# Recognising a helical face on a DUF434 domain-containing protein: a minibinder case study

The target is a DUF434 domain-containing protein from Methanobacteriales, and the binder is a 66-residue helical minibinder.

Target sequence: MSGHYLLDQTQRNYLARKVSSDHTARRRRSRLLVFEDLKGETILVDGYNVLITLESLLYHSDTVLESDDGVLRDTQAVFGKYRPHEDTLSVLDTLMDFLIQAEIKELHFFYDRPVSRSGELAQLTRAVLRKHHLPGEANTTPYVDRELANSGDEVVATSDGPLMDRVKRVVDLPGLIRNRSKISD

Starting binder sequence: SHEERLQRIKAQVEKVTETQTPKEAAKTFFKMLMAVLAEDDPNEKASTDLQDQVLKNAAKAKALAQ

The two are predicted to dock like this:
Amino acid sequence: MSGHYLLDQTQRNYLARKVSSDHTARRRRSRLLVFEDLKGETILVDGYNVLITLESLLYHSDTVLESDDGVLRDTQAVFGKYRPHEDTLSVLDTLMDFLIQAEIKELHFFYDRPVSRSGELAQLTRAVLRKHHLPGEANTTPYVDRELANSGDEVVATSDGPLMDRVKRVVDLPGLIRNRSKISD
Amino acid sequence: SHEERLQRIKAQVEKVTETQTPKEAAKTFFKMLMAVLAEDDPNEKASTDLQDQVLKNAAKAKALAQ
């Protein structure tokens, strides 16, 4: 029987993996909310994920890349090593100023409790929410992914691929902030 | 008392502003902010006023350090 028409098993496996990867990227891109979608919404933030990426965008932009799924990701950050510092305040201010411009309803942060000083970061976040008069909360939990995946209709801010696939509505806040800075120039 | 703490914080802010560069001051005010957050009862109006005062100065110093 002709071998000219048949792919071997290795070739078939490669093609199946390649096609699945491309489909996943297109699906994620099509699901990302835009700035105008945020009006009146409650935003649930994957805390360290968003803050680390936004800090890198603002202060270390060469460590940030747009992945194939359209989401901005920090390529150098090591989860768990982040600690609150003076730039953290500027990052939170930038994020909240942006979300106030988007006219969101509420903003809730979820920080991974095992990360050192996460309680202090939650306290700082609550103080910045109060400064901006922005309804919301900031809490630590050992189950950030699970709590965000149980989000009903709320918008989840994260760049974690598996989490994006598990939530109903998703936004890339660092990516939106980058894009509006370019437009406002 | 709360009034005494507020006056000490205000005196510290004035001293930092007079004696430190904006870059140094941003770090100092951030440390002061974290200390106030750790000590104060978030349900008291006076505590949130102290937090807001230090937060405002930390943000101002950071902007000047740029």

All structures and all effects on binding described here were computed by a structure prediction model; none was measured in a laboratory.

The site combines two stretches of target helix with a short loop. One helical stretch offers Glu86, Asp87, Leu89 and Ser90, an acidic edge beside a greasy residue. The other offers Glu120, Gln123, Leu124, Ala127, Val128, Arg130 and Lys131, running from a nonpolar middle to a basic end. Pro84 and His85 lie in the loop.

The starting binder met this surface with helices 2 and 3. From helix 2, Phe30 reached Pro84, His85, Glu86 and Leu124, while Lys27, Met34 and Leu37 lay alongside. From helix 3, Leu55 covered Leu89, Val128 and Lys131, Gln51 and Asp52 engaged Arg130, and Lys62 paired with Asp87. This design was the first baseline.

## 1. Leu37Met

Leu37, in helix 2 of the binder, rested against target Leu124, and its backbone hydrogen-bonded to Gln123. The mutation exchanged one nonpolar side chain for another of similar size but greater flexibility.

Leu37Met was probably a neutral change, by prediction, and the baseline stayed as it was. Met37 touched Gln123 and Leu124, though the backbone hydrogen bond was no longer seen, and binder Phe30 gained contact with Leu89. The likely reason is that methionine kept the nonpolar character of the position.

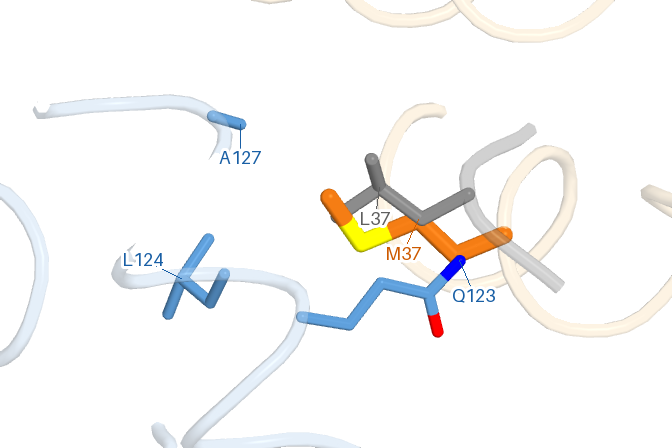
Leu37Met in close-up, with the old side chain in gray, the new one in orange and target residues Gln123, Leu124 and Ala127 in blue. Only one of the repeated predictions is pictured each time, with dashes for its possible hydrogen bonds; only those that persist from model to model count as bonds in the text.

## 2. Leu37Val

The same residue, with the same contacts to Gln123 and Leu124, was next replaced by valine, which is also nonpolar but shorter.

For binding to the target, Leu37Val was predicted to be harmful, and it was not kept. The model could not place the variant reliably, so no new contacts can be described. Valine's smaller side chain may have covered too little of the surface, which would fit the tolerance of methionine here.

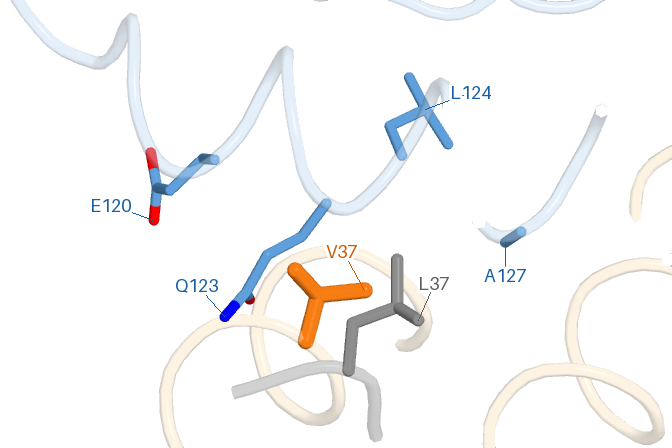
Leu37Val in close-up, with target residues Glu120, Gln123, Leu124 and Ala127.

## 3. Lys31Glu

Lys31, also in helix 2, had no steady contact with the target. The mutation reversed its charge from positive to negative.

Against the baseline, Lys31Glu likely won on binding, and it became the new baseline. Glu31 did not touch the target either. Elsewhere, binder Leu33 gained contact with Leu124, and Asp52 added contact with Arg130. These small shifts accompanied the predicted gain but do not clearly explain it.

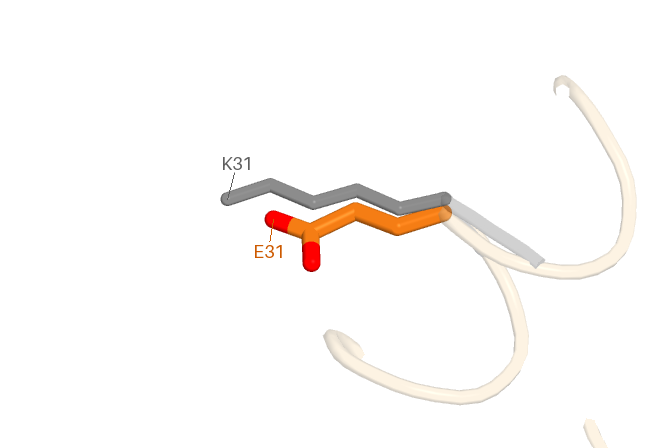
Lys31Glu in close-up; no target residue lies close enough to be drawn.

## 4. Lys62Leu

Lys62, in helix 3, formed a salt bridge with target Asp87 and lay against Ser90. Leucine removed the charge and left a nonpolar side chain.

Scoring of Lys62Leu suggested unchanged binding to the target, so the baseline stood. Leu62 touched Glu86 and Leu89 instead. Perhaps the new contact with Leu89 made up for the lost ion pair.

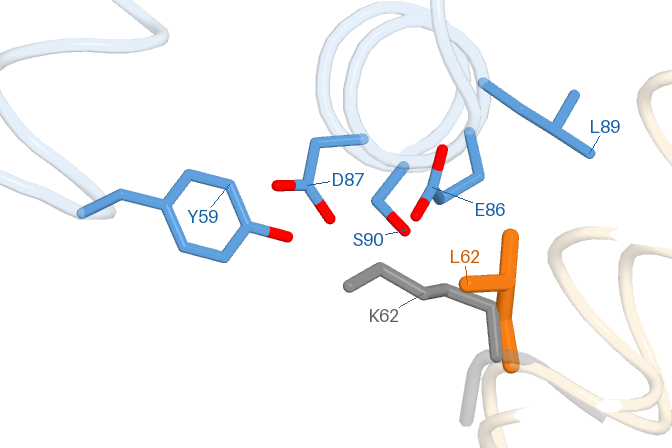
Lys62Leu in close-up, with target residues Tyr59, Glu86, Asp87, Leu89 and Ser90.

## 5. Lys62Ala

Here the same lysine, with its salt bridge to Asp87 and its contact with Ser90, was cut back to alanine, leaving neither charge nor length.

As far as binding the target goes, Lys62Ala was predicted to be neutral, and it was not carried forward. Ala62 kept only a marginal contact with Ser90. The salt bridge therefore seems to have contributed little in this setting.

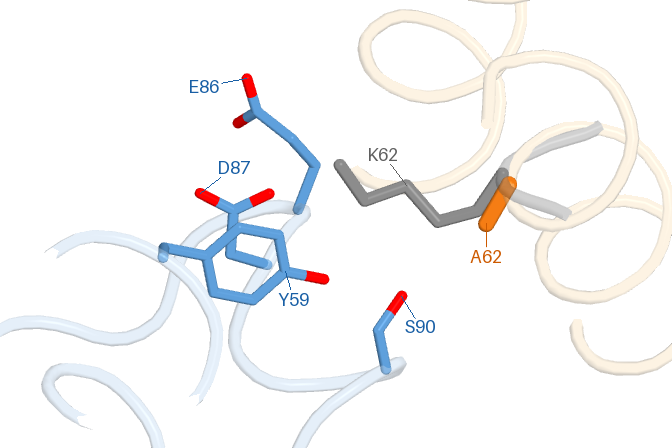
Lys62Ala in close-up, with target residues Tyr59, Glu86, Asp87 and Ser90.

## 6. Phe30Leu

Phe30, in helix 2, touched Pro84, His85, Glu86 and Leu124, bridging the loop and both helical stretches. Leucine kept the nonpolar character but removed the aromatic ring.

Phe30Leu was probably a much worse binder, by prediction, and the baseline was retained. No trustworthy pose emerged, so the new side chain's contacts are unknown. A plausible reason is that leucine is too small to span what the ring had covered.

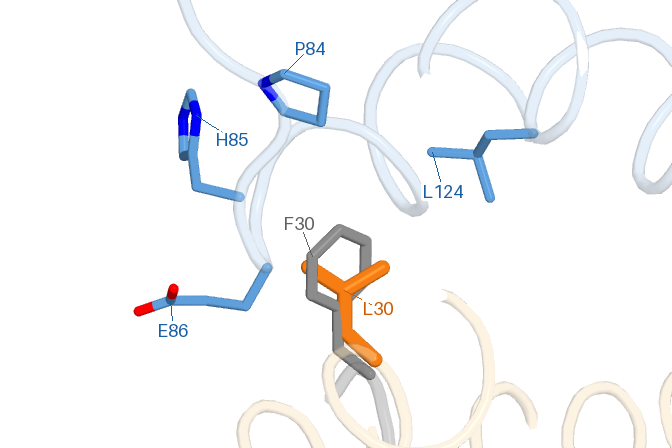
Phe30Leu in close-up, with target residues Pro84, His85, Glu86 and Leu124.

## 7. Phe30Ile

The second replacement at Phe30, which still held its contacts with Pro84, His85, Glu86 and Leu124, was isoleucine, a branched aliphatic residue.

For binding to the target, Phe30Ile was predicted to be severely harmful, and it was set aside. Again the binder could not be positioned with confidence. As with leucine, the loss of the broad aromatic ring is the likeliest cause.

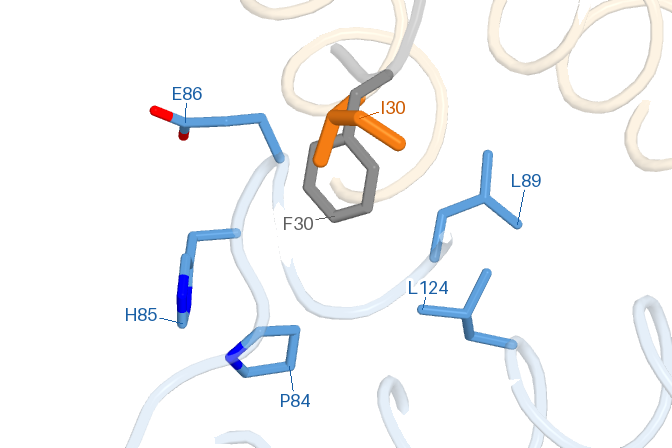
Phe30Ile in close-up, with target residues Pro84, His85, Glu86, Leu89 and Leu124.

## 8. Lys62Arg

This variant returned to Lys62, the partner of Asp87 and neighbour of Ser90. Arginine preserved the positive charge on a larger side chain.

Against the baseline, Lys62Arg likely tied on binding, and the lysine stayed. Arg62 kept the salt bridge with Asp87 and touched Glu86. Charge was conserved, so little change is unsurprising, although the uncharged variants had also scored level.

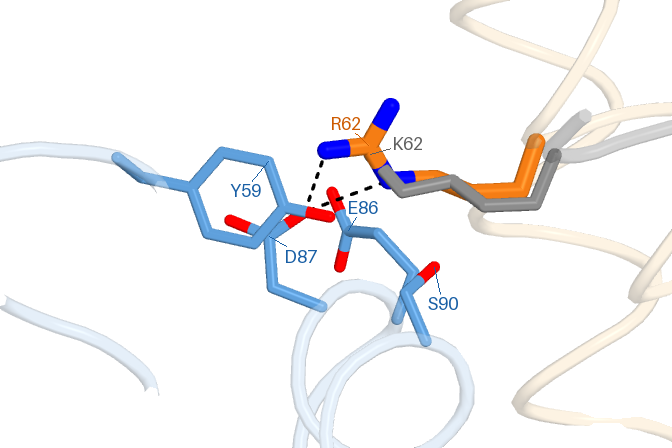
Lys62Arg in close-up, with target residues Tyr59, Glu86, Asp87 and Ser90.

## 9. Leu55Phe

Leu55, in helix 3, sat against Leu89, Ala127, Val128 and Lys131. The mutation put an aromatic ring in place of its aliphatic side chain.

Scoring of Leu55Phe suggested better binding to the target, and the variant became the new baseline. Phe55 touched the same four residues, and binder Leu37 gained Ala127, while Leu33, Asp52 and Lys62 each lost a contact. The larger ring probably filled the nonpolar surface more fully.

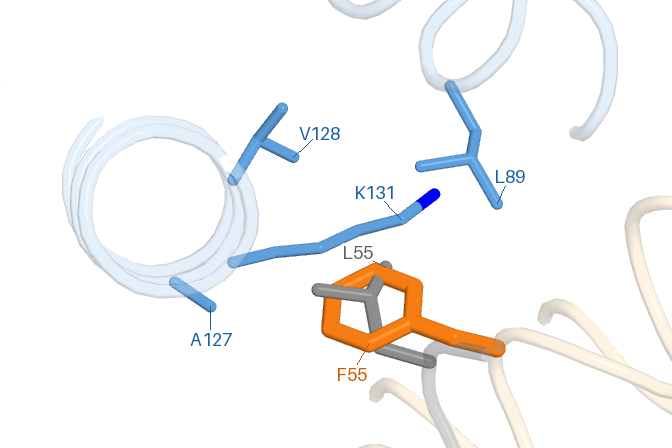
Leu55Phe in close-up, with target residues Leu89, Ala127, Val128 and Lys131.

## 10. Ala58Lys

Ala58, one turn further along helix 3, only grazed Leu89. Lysine added both length and a positive charge near the target's acidic edge.

As far as binding the target goes, Ala58Lys was predicted to be strongly beneficial, and it was carried forward. Lys58 lay along Leu89, and binder Ala26 and Leu33 gained contacts, while Phe30, Leu37 and Phe55 each lost one. The longer side chain likely helped by covering more surface, and its charge may suit nearby Glu86 and Asp87.

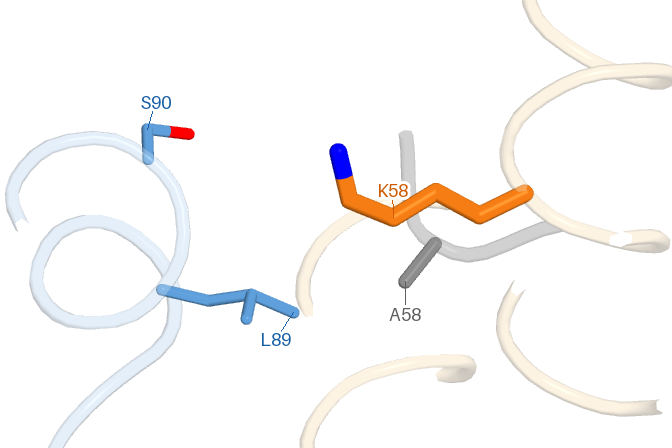
Ala58Lys in close-up, with target residues Leu89 and Ser90.

## 11. Asp52Lys

Asp52, in helix 3, formed a salt bridge with target Arg130. Lysine reversed the charge at this position.

Asp52Lys was probably a much worse binder, by prediction, and was not adopted. The model gave no dependable placement. The likely reason is repulsion, since a positive side chain would have replaced the negative partner of Arg130.

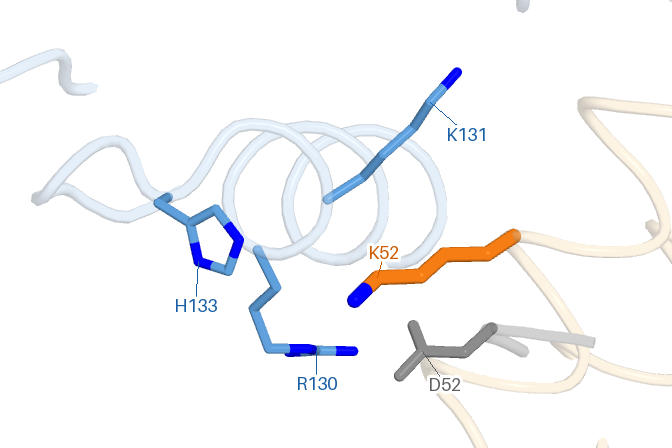
Asp52Lys in close-up, with target residues Arg130, Lys131 and His133.

## 12. Lys27Glu

Lys27, in helix 2, lay against target Glu86. The mutation replaced its positive charge with a negative one.

For binding to the target, Lys27Glu was predicted to be harmful, and the baseline was unchanged. Glu27 still touched Glu86, so the contact itself survived. What changed was its character: two negative side chains now met, and they probably repelled each other.

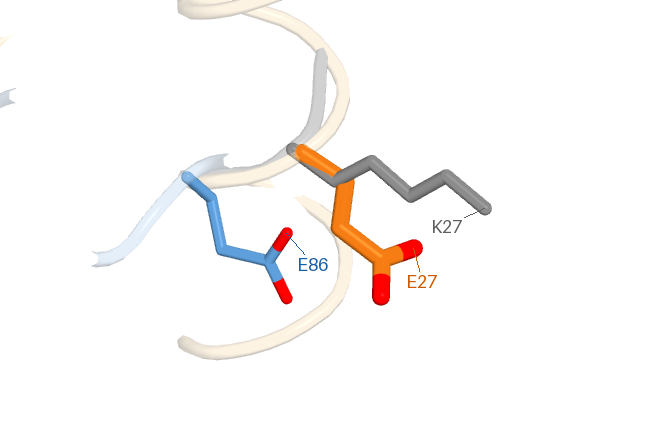
Lys27Glu in close-up, with target residue Glu86.

## 13. Phe55Trp

Phe55, introduced earlier, now touched Ala127 and Lys131. Tryptophan kept the aromatic character but was bulkier.

Against the baseline, Phe55Trp likely lost on binding, and phenylalanine was retained. Trp55 reached Leu89, Val128 and Lys131, but binder Ala26 lost its contact with Glu86. The extra bulk may have fitted less well, though the contacts alone do not settle the matter.

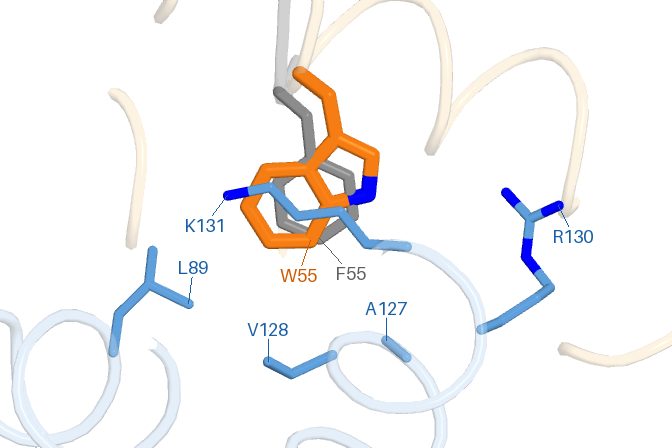
Phe55Trp in close-up, with target residues Leu89, Ala127, Val128, Arg130 and Lys131.

## 14. Gln51Met

Gln51, in helix 3, hydrogen-bonded to target Arg130. Methionine gave up that polar group for a flexible nonpolar side chain.

Scoring of Gln51Met suggested better binding to the target, and the variant became the new baseline. The binder shifted in its predicted pose. Met51 now met Leu89 and Ala127, Val54 and Phe55 both reached Leu89, and Phe30 regained Leu124, while Ala26 and Leu33 lost contacts. Nonpolar contact probably outweighed the lost hydrogen bond.

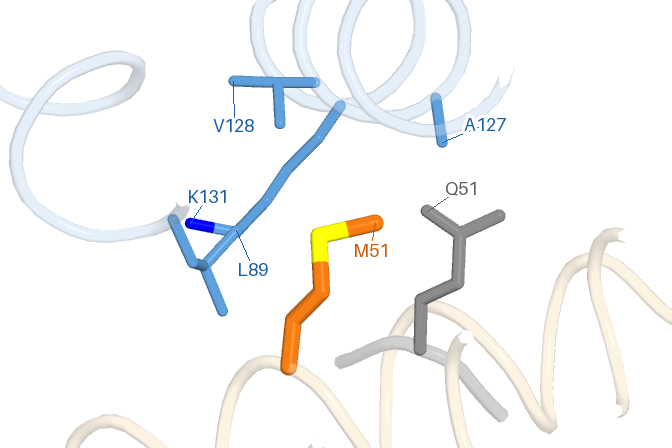
Gln51Met in close-up, the old binder laid onto the new pose, with target residues Leu89, Ala127, Val128 and Lys131.

## 15. Val54His

Val54, in helix 3, rested on target Leu89. Histidine was larger and more polar.

As far as binding the target goes, Val54His was predicted to be detrimental, and valine stayed. His54 touched Glu86 and Leu89, and Met51 gained Val128 and Lys131, but Lys58 lost its contacts with Glu86 and Asp87. A polar ring probably suited Leu89 less well than valine did.

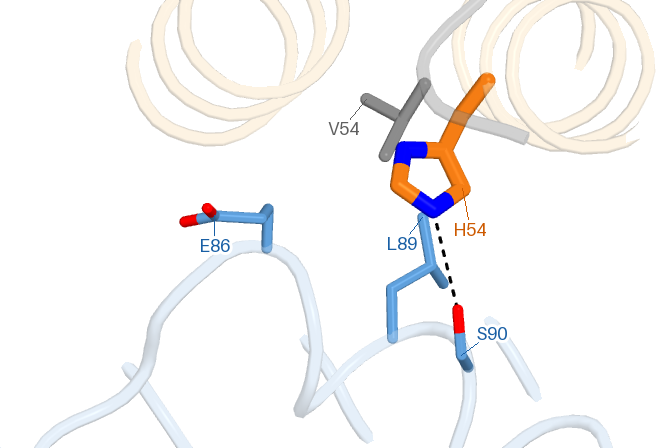
Val54His in close-up, with target residues Glu86, Leu89 and Ser90.

## 16. Ala38Leu

Ala38, in helix 2, made only slight contact with Gln123. Leucine extended the nonpolar side chain.

Ala38Leu was probably a neutral change, by prediction, and was not carried forward. Leu38 reached Glu120, while Lys58 lost contact with Asp87. A nonpolar side chain probably gains little beside a charged residue.

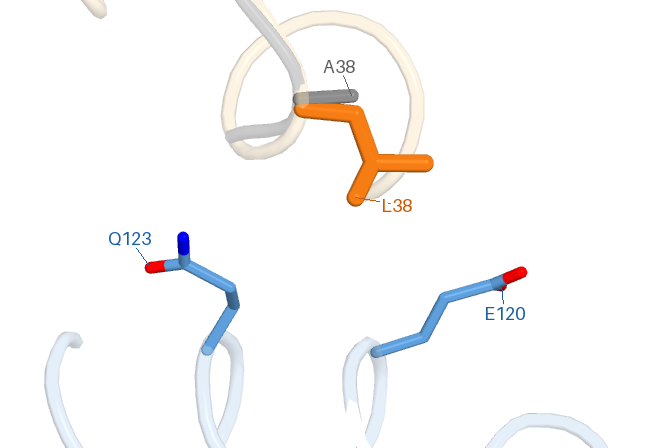
Ala38Leu in close-up, with target residues Glu120 and Gln123.

## The final design and what the site favours

The best design was the Gln51Met variant, which also carried Lys31Glu, Leu55Phe and Ala58Lys. Its predicted improvement over the starting binder was large.

Final binder sequence: SHEERLQRIKAQVEKVTETQTPKEAAKTFFEMLMAVLAEDDPNEKASTDLMDQVFKNKAKAKALAQ

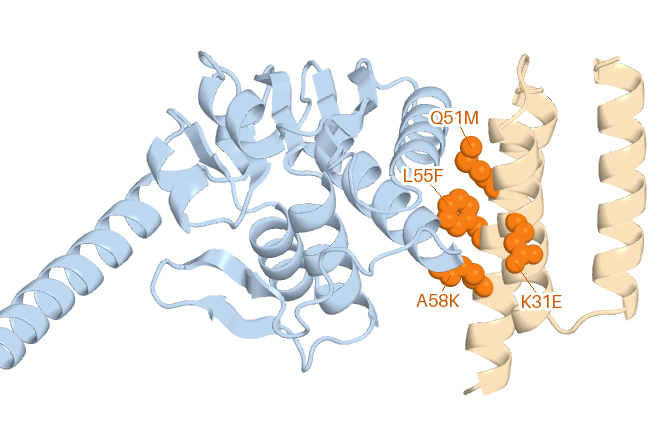
The whole final complex, with the target in pale blue, the binder in pale orange and the side chains that differ from the start as orange spheres.

The predictions favour a nonpolar core with charges matched around it. At position 30, a phenylalanine spanning Pro84, His85, Glu86 and Leu124 appears essential, as neither aliphatic substitute was tolerated. Position 37 accepts leucine or methionine against Leu124, but not the shorter valine. In helix 3, position 55 favours phenylalanine over both leucine and tryptophan, position 51 favours methionine over glutamine, and position 54 favours valine over histidine. In the final model all three touch Leu89.

Near the acidic edge, positive side chains are the safer choice. Lysine at 58 is predicted to help greatly, and in the final model it pairs with Asp87 and hydrogen-bonds to Tyr59 and Ser90. Lysine at 27 is favoured over glutamate beside Glu86. Position 62 is permissive: lysine, arginine, leucine and alanine all scored alike, although they were tested before Lys58 was present.

Near Arg130, a positive charge at position 52 should be avoided. Asp52 is the better choice there, even though its salt bridge is not among the final contacts. Glutamate at 31 is also favoured, for reasons the contacts leave open, while enlarging Ala38 offers no predicted benefit.